The target is an HTH dtxR-type domain-containing protein from Myxococcota.

Target sequence: MTMNDLAPHLLRTLYALQGEGAIVTLETLTAALEVRRADVRRAVTALHREGYLDALRMRLTLRGLALGAAFTAAPPRPLRRPSLRAVKAA

Starting minibinder sequence: PKESDLEKLRKKLIKRYPEVPPSVVTVLIEAVKKVSKELGIDYTLEDFEDDAADVLDDFLLFKALAAGDLEKAREIRKVMRARRARVAARQ

Structure prediction before any mutation:
Amino acid sequence: MTMNDLAPHLLRTLYALQGEGAIVTLETLTAALEVRRADVRRAVTALHREGYLDALRMRLTLRGLALGAAFTAAPPRPLRRPSLRAVKAA
Amino acid sequence: PKESDLEKLRKKLIKRYPEVPPSVVTVLIEAVKKVSKELGIDYTLEDFEDDAADVLDDFLLFKALAAGDLEKAREIRKVMRARRARVAARQ
Repeated sequence: MTMNDLAPHLLRTLYALQGEGAIVTLETLTAALEVRRADVRRAVTALHREGYLDALRMRLTLRGLALGAAFTAAPPRPLRRPSLRAVKAA
Repeated sequence: PKESDLEKLRKKLIKRYPEVPPSVVTVLIEAVKKVSKELGIDYTLEDFEDDAADVLDDFLLFKALAAGDLEKAREIRKVMRARRARVAARQ
């Protein structure tokens, strides 16, 4: 799974959780995305480096919120292997 | 920025970014407005426009990379670097 595939989904998930006032942790993101913890950590680190996410607070920056909203309005393609992502509308 | 200014900006950005659905531009502007109010950030219209353009370029960059269009990705990054240089020179 590439960072280019995961980052838009991570931004969408963070946008949704943050909008609900939910507490976001690496564990909640891993569970929500149903991917390996290491992949989520790597994506979180990358989004932090690029200025989309404050990883210390687990809160999207202004740019991260705007981008997360954009990907919510125009959803990215599903992650490559649905069985890996067993994504069911929960 | 006043609501009338943001509406003019929305129309401007929709025309400037025909590859982006108009609904995405609208959502982006509302998100930036909401967060700036929450954080107490006093944006000028010019700064607001530059941030919005950066996010729109990022949106298109992610799509280009997912499609494997590296030439497009390179062009987008070049535009973003030029904008950031002008913003930095202004501040």

Every structure and effect described here comes from comparing computed predictions, not from measurement.

Q: In the starting binder, Val27 rests on target Ala69, while Ala31 grazes target Leu62, Leu65, Ala66 and Ala69. What is the predicted net effect on binding of changing valine 27 to leucine and alanine 31 to isoleucine?

A: Essentially none, so the starting design stays. Leu27 keeps the Ala69 contact, and Ile31 meets target Tyr15, Leu65 and Ala66. Binder Val35 loses target Leu65, so the added bulk may simply trade one contact for another.

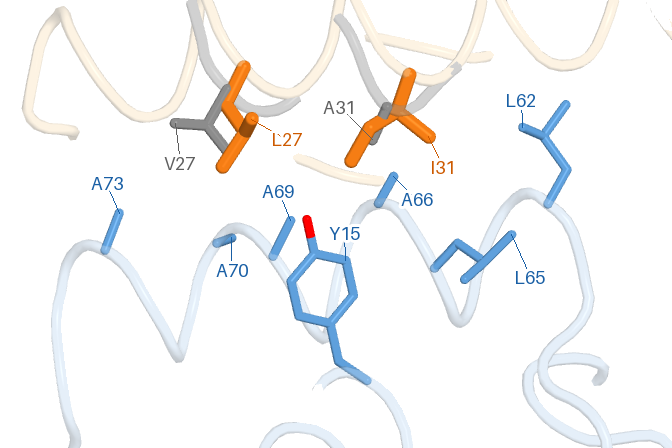
Alanine 31 to isoleucine and valine 27 to leucine near target Tyr15, Leu65, Ala66 and Ala69, with old side chains gray, new ones orange and target residues blue. Only one of the repeated predictions is pictured each time, with dashes for its possible hydrogen bonds; a bond that most other predictions lack is treated as absent in the text.

Q: Binder Leu28 brushes target Ala66, and Phe59 lies against target Ala70, Phe71 and Ala74. Can leucine 28 to proline with phenylalanine 59 to aspartate be regarded as beneficial?

A: No, the pair is predicted to be highly detrimental and is dropped. No reliable binding pose emerges. Proline may disrupt the binder's second helix, and aspartate brings charge to a nonpolar patch, but this round cannot separate the two.

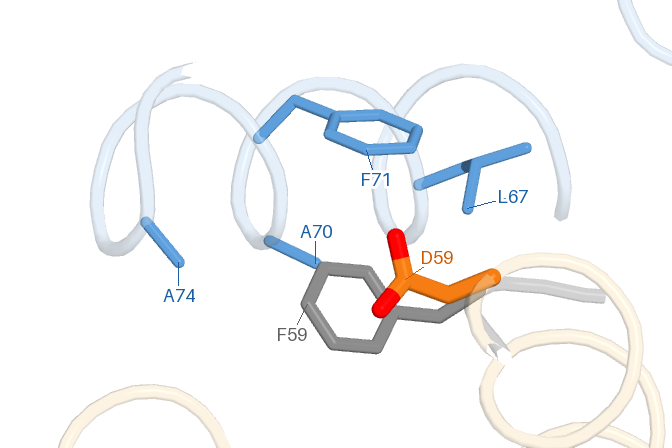
Phenylalanine 59 to aspartate, overlaid on the earlier pose beside target Ala70, Phe71 and Ala74.

Q: Binder Val35 touches target Leu62 and Leu65, and binder Tyr43 shares Leu62. What happens to predicted affinity with valine 35 to glycine and tyrosine 43 to leucine?

A: It rises sharply, making this the best design so far. Both new residues hardly reach the target, but binder Ser36, Leu39 and Ile41 now settle against Leu62. Removing bulk plausibly lets this stretch fit more closely, though neither edit can be credited alone.

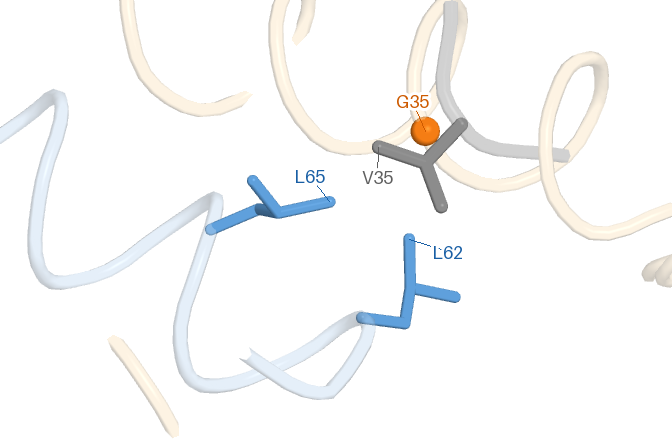
Valine 35 to glycine beside target Leu62 and Leu65.

Q: Binder Val27 now touches target Ala69 and Ala73, while Asp54 forms a salt bridge with target Arg63. Would valine 27 to leucine plus aspartate 54 to tyrosine be expected to raise or lower binding?

A: Probably neither, and the edits are not kept. Leu27 retains only Ala73, and Tyr54 leans on Arg63 without the salt bridge. Binder Arg84 no longer sits near that like charge, which may offset the loss.

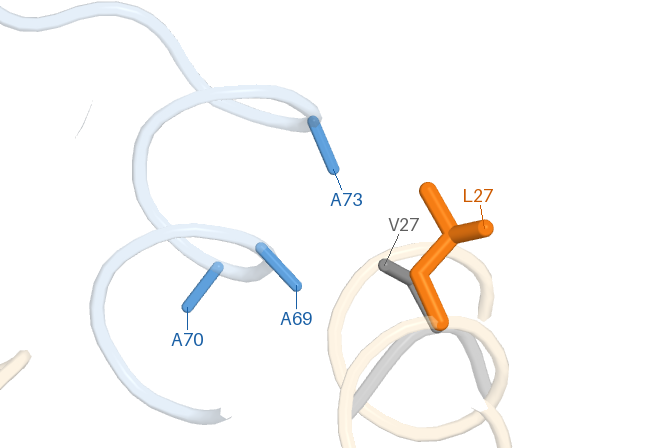
Valine 27 to leucine near target Ala69, Ala70 and Ala73.

Q: Binder Leu39 contacts target Leu62. Binder Asp58 lies against target Tyr52 and Leu67, hydrogen bonding to the tyrosine. What net effect on binding is predicted for leucine 39 to glutamate and aspartate 58 to valine?

A: No net effect, so the best design so far stands. Glu39 exchanges nonpolar packing for a salt bridge with target Arg59. Val58 keeps both neighbors without the hydrogen bond, suggesting that bond is dispensable.

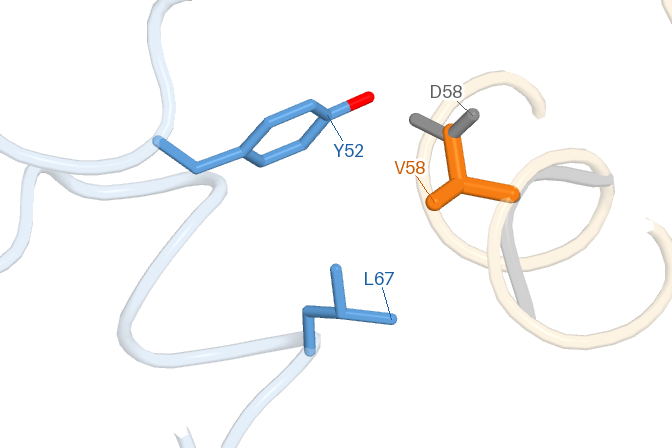
Aspartate 58 to valine beside target Tyr52 and Leu67.

Q: Binder Val24 sits on target Ala70, and Phe62 spans target Ala7, Pro8, Leu67 and Phe71. Are valine 24 to glycine and phenylalanine 62 to isoleucine beneficial for engaging the target?

A: No, they are modelled as strongly detrimental and are discarded. Gly24 makes no lasting contact, and Ile62 reaches only Pro8 and Phe71. Lost nonpolar packing is the likely cost, and glycine may also loosen its helix.

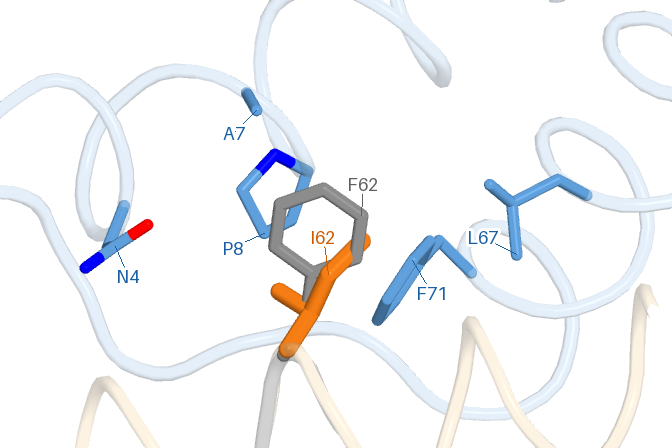
Phenylalanine 62 to isoleucine among target Ala7, Pro8, Leu67 and Phe71.

Q: With binder Val24 on target Ala70 and Gly35 skimming target Leu62 and Leu65, how does computed affinity respond to valine 24 to phenylalanine and glycine 35 to tryptophan?

A: It falls steeply, and neither edit is kept. Phe24 adds target Ala74, while Trp35 meets target Leu65 and hydrogen bonds to target Tyr15. However, binder Val32 loses Leu62 and binder Phe59 loses Ala70, so the large rings may prop the surfaces apart.

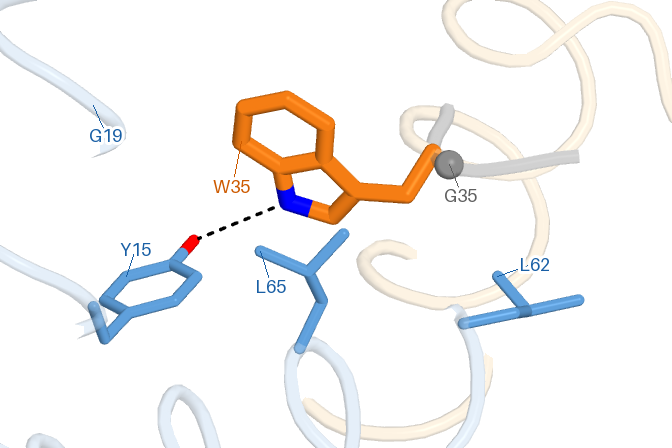
Glycine 35 to tryptophan near target Tyr15, Leu62 and Leu65.

Q: Binder Val27 covers target Ala69 and Ala73, and Phe59 covers target Ala70, Phe71 and Ala74. Should we expect valine 27 to serine and phenylalanine 59 to serine to raise or lower binding?

A: Lower it, most likely, so both are set aside. Ser27 scarcely reaches its alanines, and Ser59 holds only Phe71. Placing two small polar side chains here probably leaves too much of this nonpolar face uncovered.

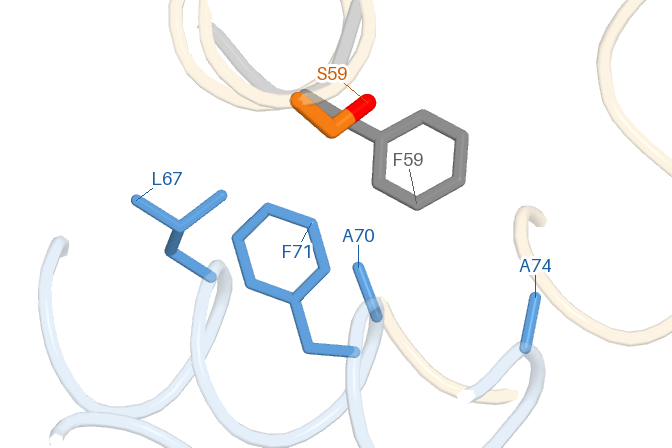
Phenylalanine 59 to serine facing target Ala70, Phe71 and Ala74.

Q: Binder Asp51 forms a salt bridge with target Arg63, and the backbone of binder Ala66 hydrogen bonds to target Arg77. What is the net effect of aspartate 51 to isoleucine and alanine 66 to serine?

A: A net gain in predicted binding, and both edits carry forward. Ile51 lies against Arg63, while Ser66 just brushes target Asp5. Arginine has a hydrocarbon stem as well as a charged tip, which may suit isoleucine, although that edit is not tested alone.

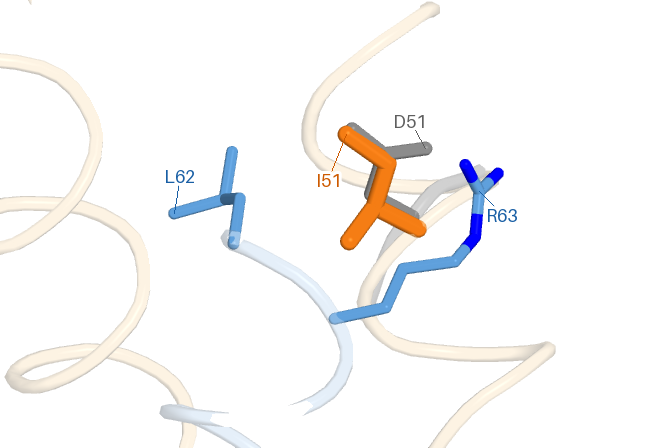
Aspartate 51 to isoleucine beside target Leu62 and Arg63.

Q: Binder Leu28 grazes target Ala66, while Asp58 touches target Leu67 and hydrogen bonds to target Tyr52. Can leucine 28 to valine with aspartate 58 to alanine be considered beneficial?

A: Yes, the prediction improves, and this becomes the best design so far. Val28 lightly touches target Ala66 and Ala70, and Ala58 still meets Tyr52 and Leu67. Removing a partly buried charge may help, but Val58 brought no gain alongside Glu39, so small size or the partner edit may matter too.

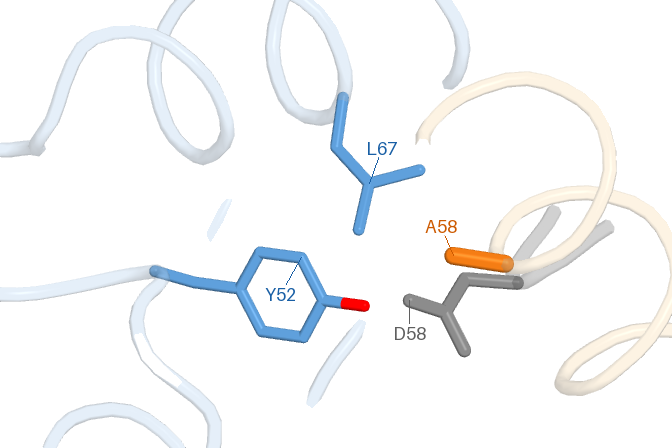
Aspartate 58 to alanine beside target Tyr52 and Leu67.

Q: Binder Phe59 contacts target Ala70, Phe71 and Ala74, and Phe62 contacts target Ala7, Pro8, Leu67 and Phe71. What happens to predicted affinity with phenylalanine 59 to tryptophan and phenylalanine 62 to leucine?

A: It holds steady, and both phenylalanines stay. Binder Leu62 gives up Ala7 and Leu67, while Trp59 adds Leu67 to the old contacts. One side chain's growth may compensate for the other's shrinkage.

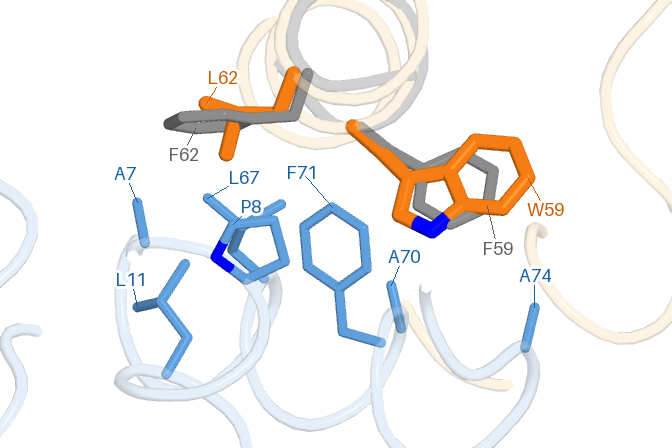
Phenylalanine 62 to leucine and phenylalanine 59 to tryptophan near target Pro8, Leu67 and Phe71.

Q: Binder Leu39 rests on target Leu62, and Phe59 on target Ala70, Phe71 and Ala74. Would leucine 39 to tyrosine and phenylalanine 59 to methionine be expected to raise or lower binding?

A: Likely neither, so nothing carries forward. Tyr39 lies along target Arg59, Thr61 and Leu62, hydrogen bonding to target Gln18 and the Leu60 backbone, while Met59 loses Ala74. The new hydrogen bonds may do little more than replace bonds to water.

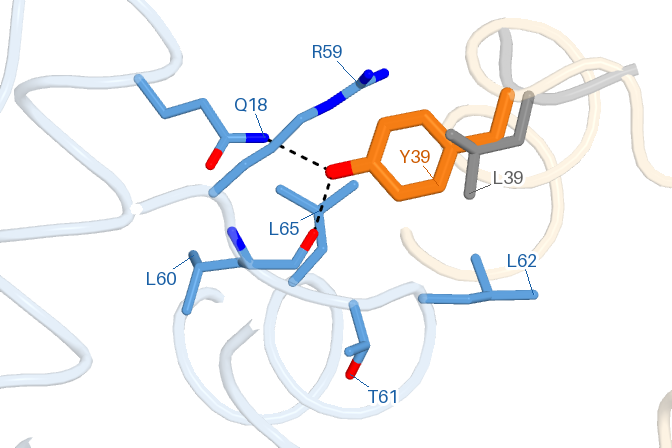
Leucine 39 to tyrosine among target Gln18, Arg59, Leu60, Thr61 and Leu62.

Q: Binder Leu65 touches target Asn4, and Phe59 occupies its patch around target Phe71. What net effect on binding is computed for phenylalanine 59 to methionine with leucine 65 to histidine?

A: None to speak of, and the pair is not adopted. His65 keeps Asn4, and Met59 keeps target Ala70 and Phe71. Binder Ser66 gains a hydrogen bond to target Arg77 as binder Phe62 loses target Leu67, perhaps an even exchange.

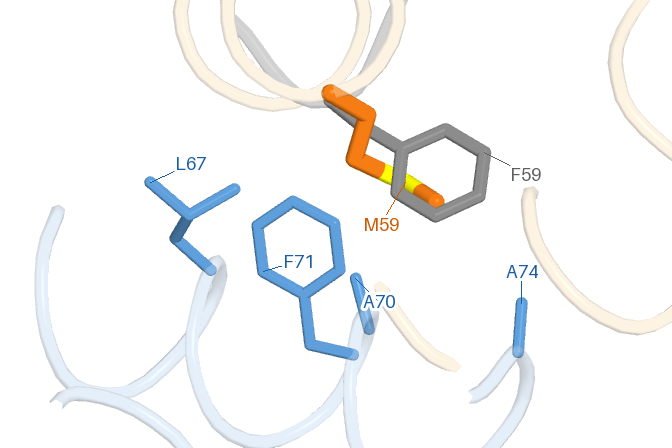
Phenylalanine 59 to methionine facing target Ala70, Phe71 and Ala74.

Q: Binder Leu39 and Ile51 lean on target Leu62 and Arg63, respectively. Can leucine 39 to methionine and isoleucine 51 to glutamate be regarded as beneficial?

A: No, they are predicted to be inconsequential and are left out. Met39 keeps Leu62, while Glu51 touches both target residues and forms a salt bridge with Arg63. Being longer than aspartate, glutamate may supply packing much as isoleucine does.

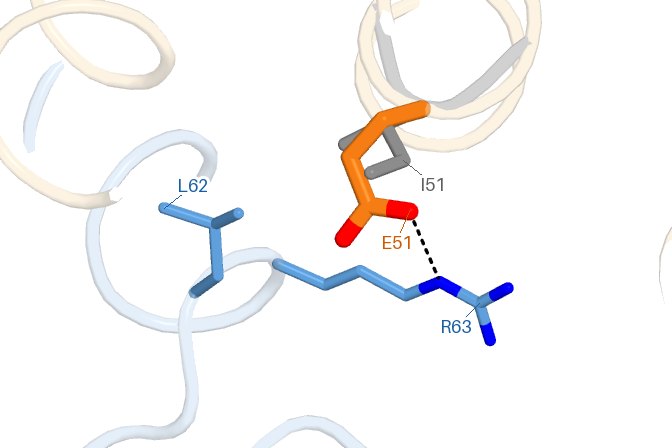
Isoleucine 51 to glutamate beside target Leu62 and Arg63.

Q: Binder Phe59 covers target Ala70, Phe71 and Ala74, and Ser66 skims target Asp5 and Arg77. What happens to modelled affinity with phenylalanine 59 to aspartate and serine 66 to aspartate?

A: It stays about level, leaving the best design so far in place. Asp59 makes only faint contact, while Asp66 forms a salt bridge with Arg77 but sits near the negative Asp5. That bridge may compensate, though the contacts do not fully explain why losing the ring costs so little. The result also casts suspicion on Pro28 in the second round.

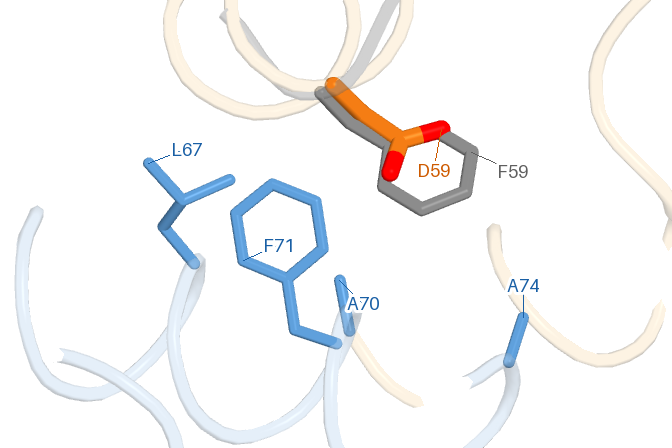
Phenylalanine 59 to aspartate near target Leu67, Ala70, Phe71 and Ala74.

Q: With binder Phe59 on that same patch and binder Leu65 on target Asn4, would phenylalanine 59 to methionine and leucine 65 to tyrosine be expected to raise or lower binding?

A: Neither; predicted binding is about unchanged, and the edits are not kept. Tyr65 retains Asn4, Met59 holds only target Ala70, and some packing elsewhere is lost. The contacts do not explain this tolerance.

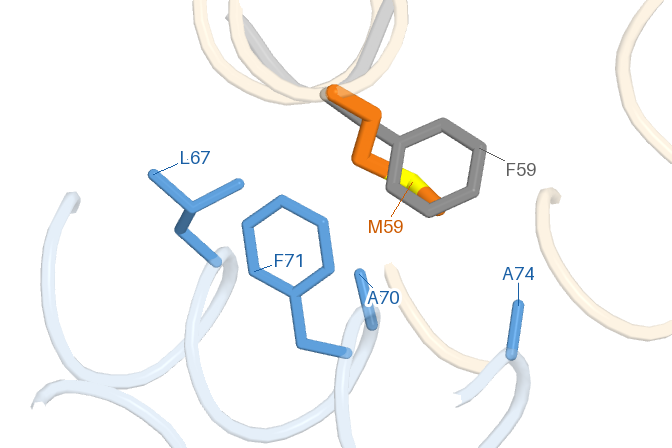
Phenylalanine 59 to methionine near target Leu67, Ala70, Phe71 and Ala74.

The best design overall carries Val28, Gly35, Leu43, Ile51, Ala58 and Ser66. It ranks far above the start, and its interface is predicted with confidence.

Final sequence: PKESDLEKLRKKLIKRYPEVPPSVVTVVIEAVKKGSKELGIDLTLEDFEDIAADVLDAFLLFKALSAGDLEKAREIRKVMRARRARVAARQ

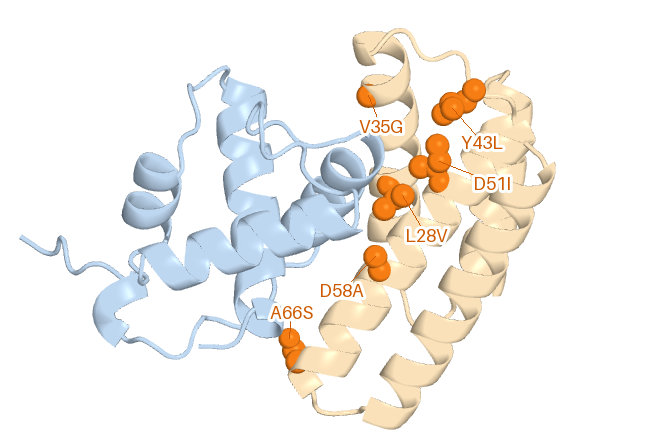
The final complex, with the target pale blue, the binder pale orange and side chains that differ from the start as orange spheres.

The predictions favor a largely nonpolar binder face along the target helix running from Leu62 into the loop at Ala74. On the binder's second helix, that means compact side chains at 24, 27 and 31 against the target's alanines, and Leu39 against target Leu62, with room apparently left by the pairing of Gly35 and Leu43.

On the third helix, they favor isoleucine or glutamate at 51 lying along target Arg63, with Asp54 pairing with its charge. Binder Val55 and a small, uncharged Ala58 cover target Leu67, and large nonpolar residues at 59 and 62 surround target Phe71, although 59 tolerates several replacements in the pairs tried.

Because every edit comes paired, the cautions apply to combinations. The predictions disfavor proline at 28 with aspartate at 59, large rings at 24 and 35, shrinking both 24 and 62, and serines at both 27 and 59. New hydrogen bonds and salt bridges bring no clear predicted gain, so close nonpolar fit appears to matter more.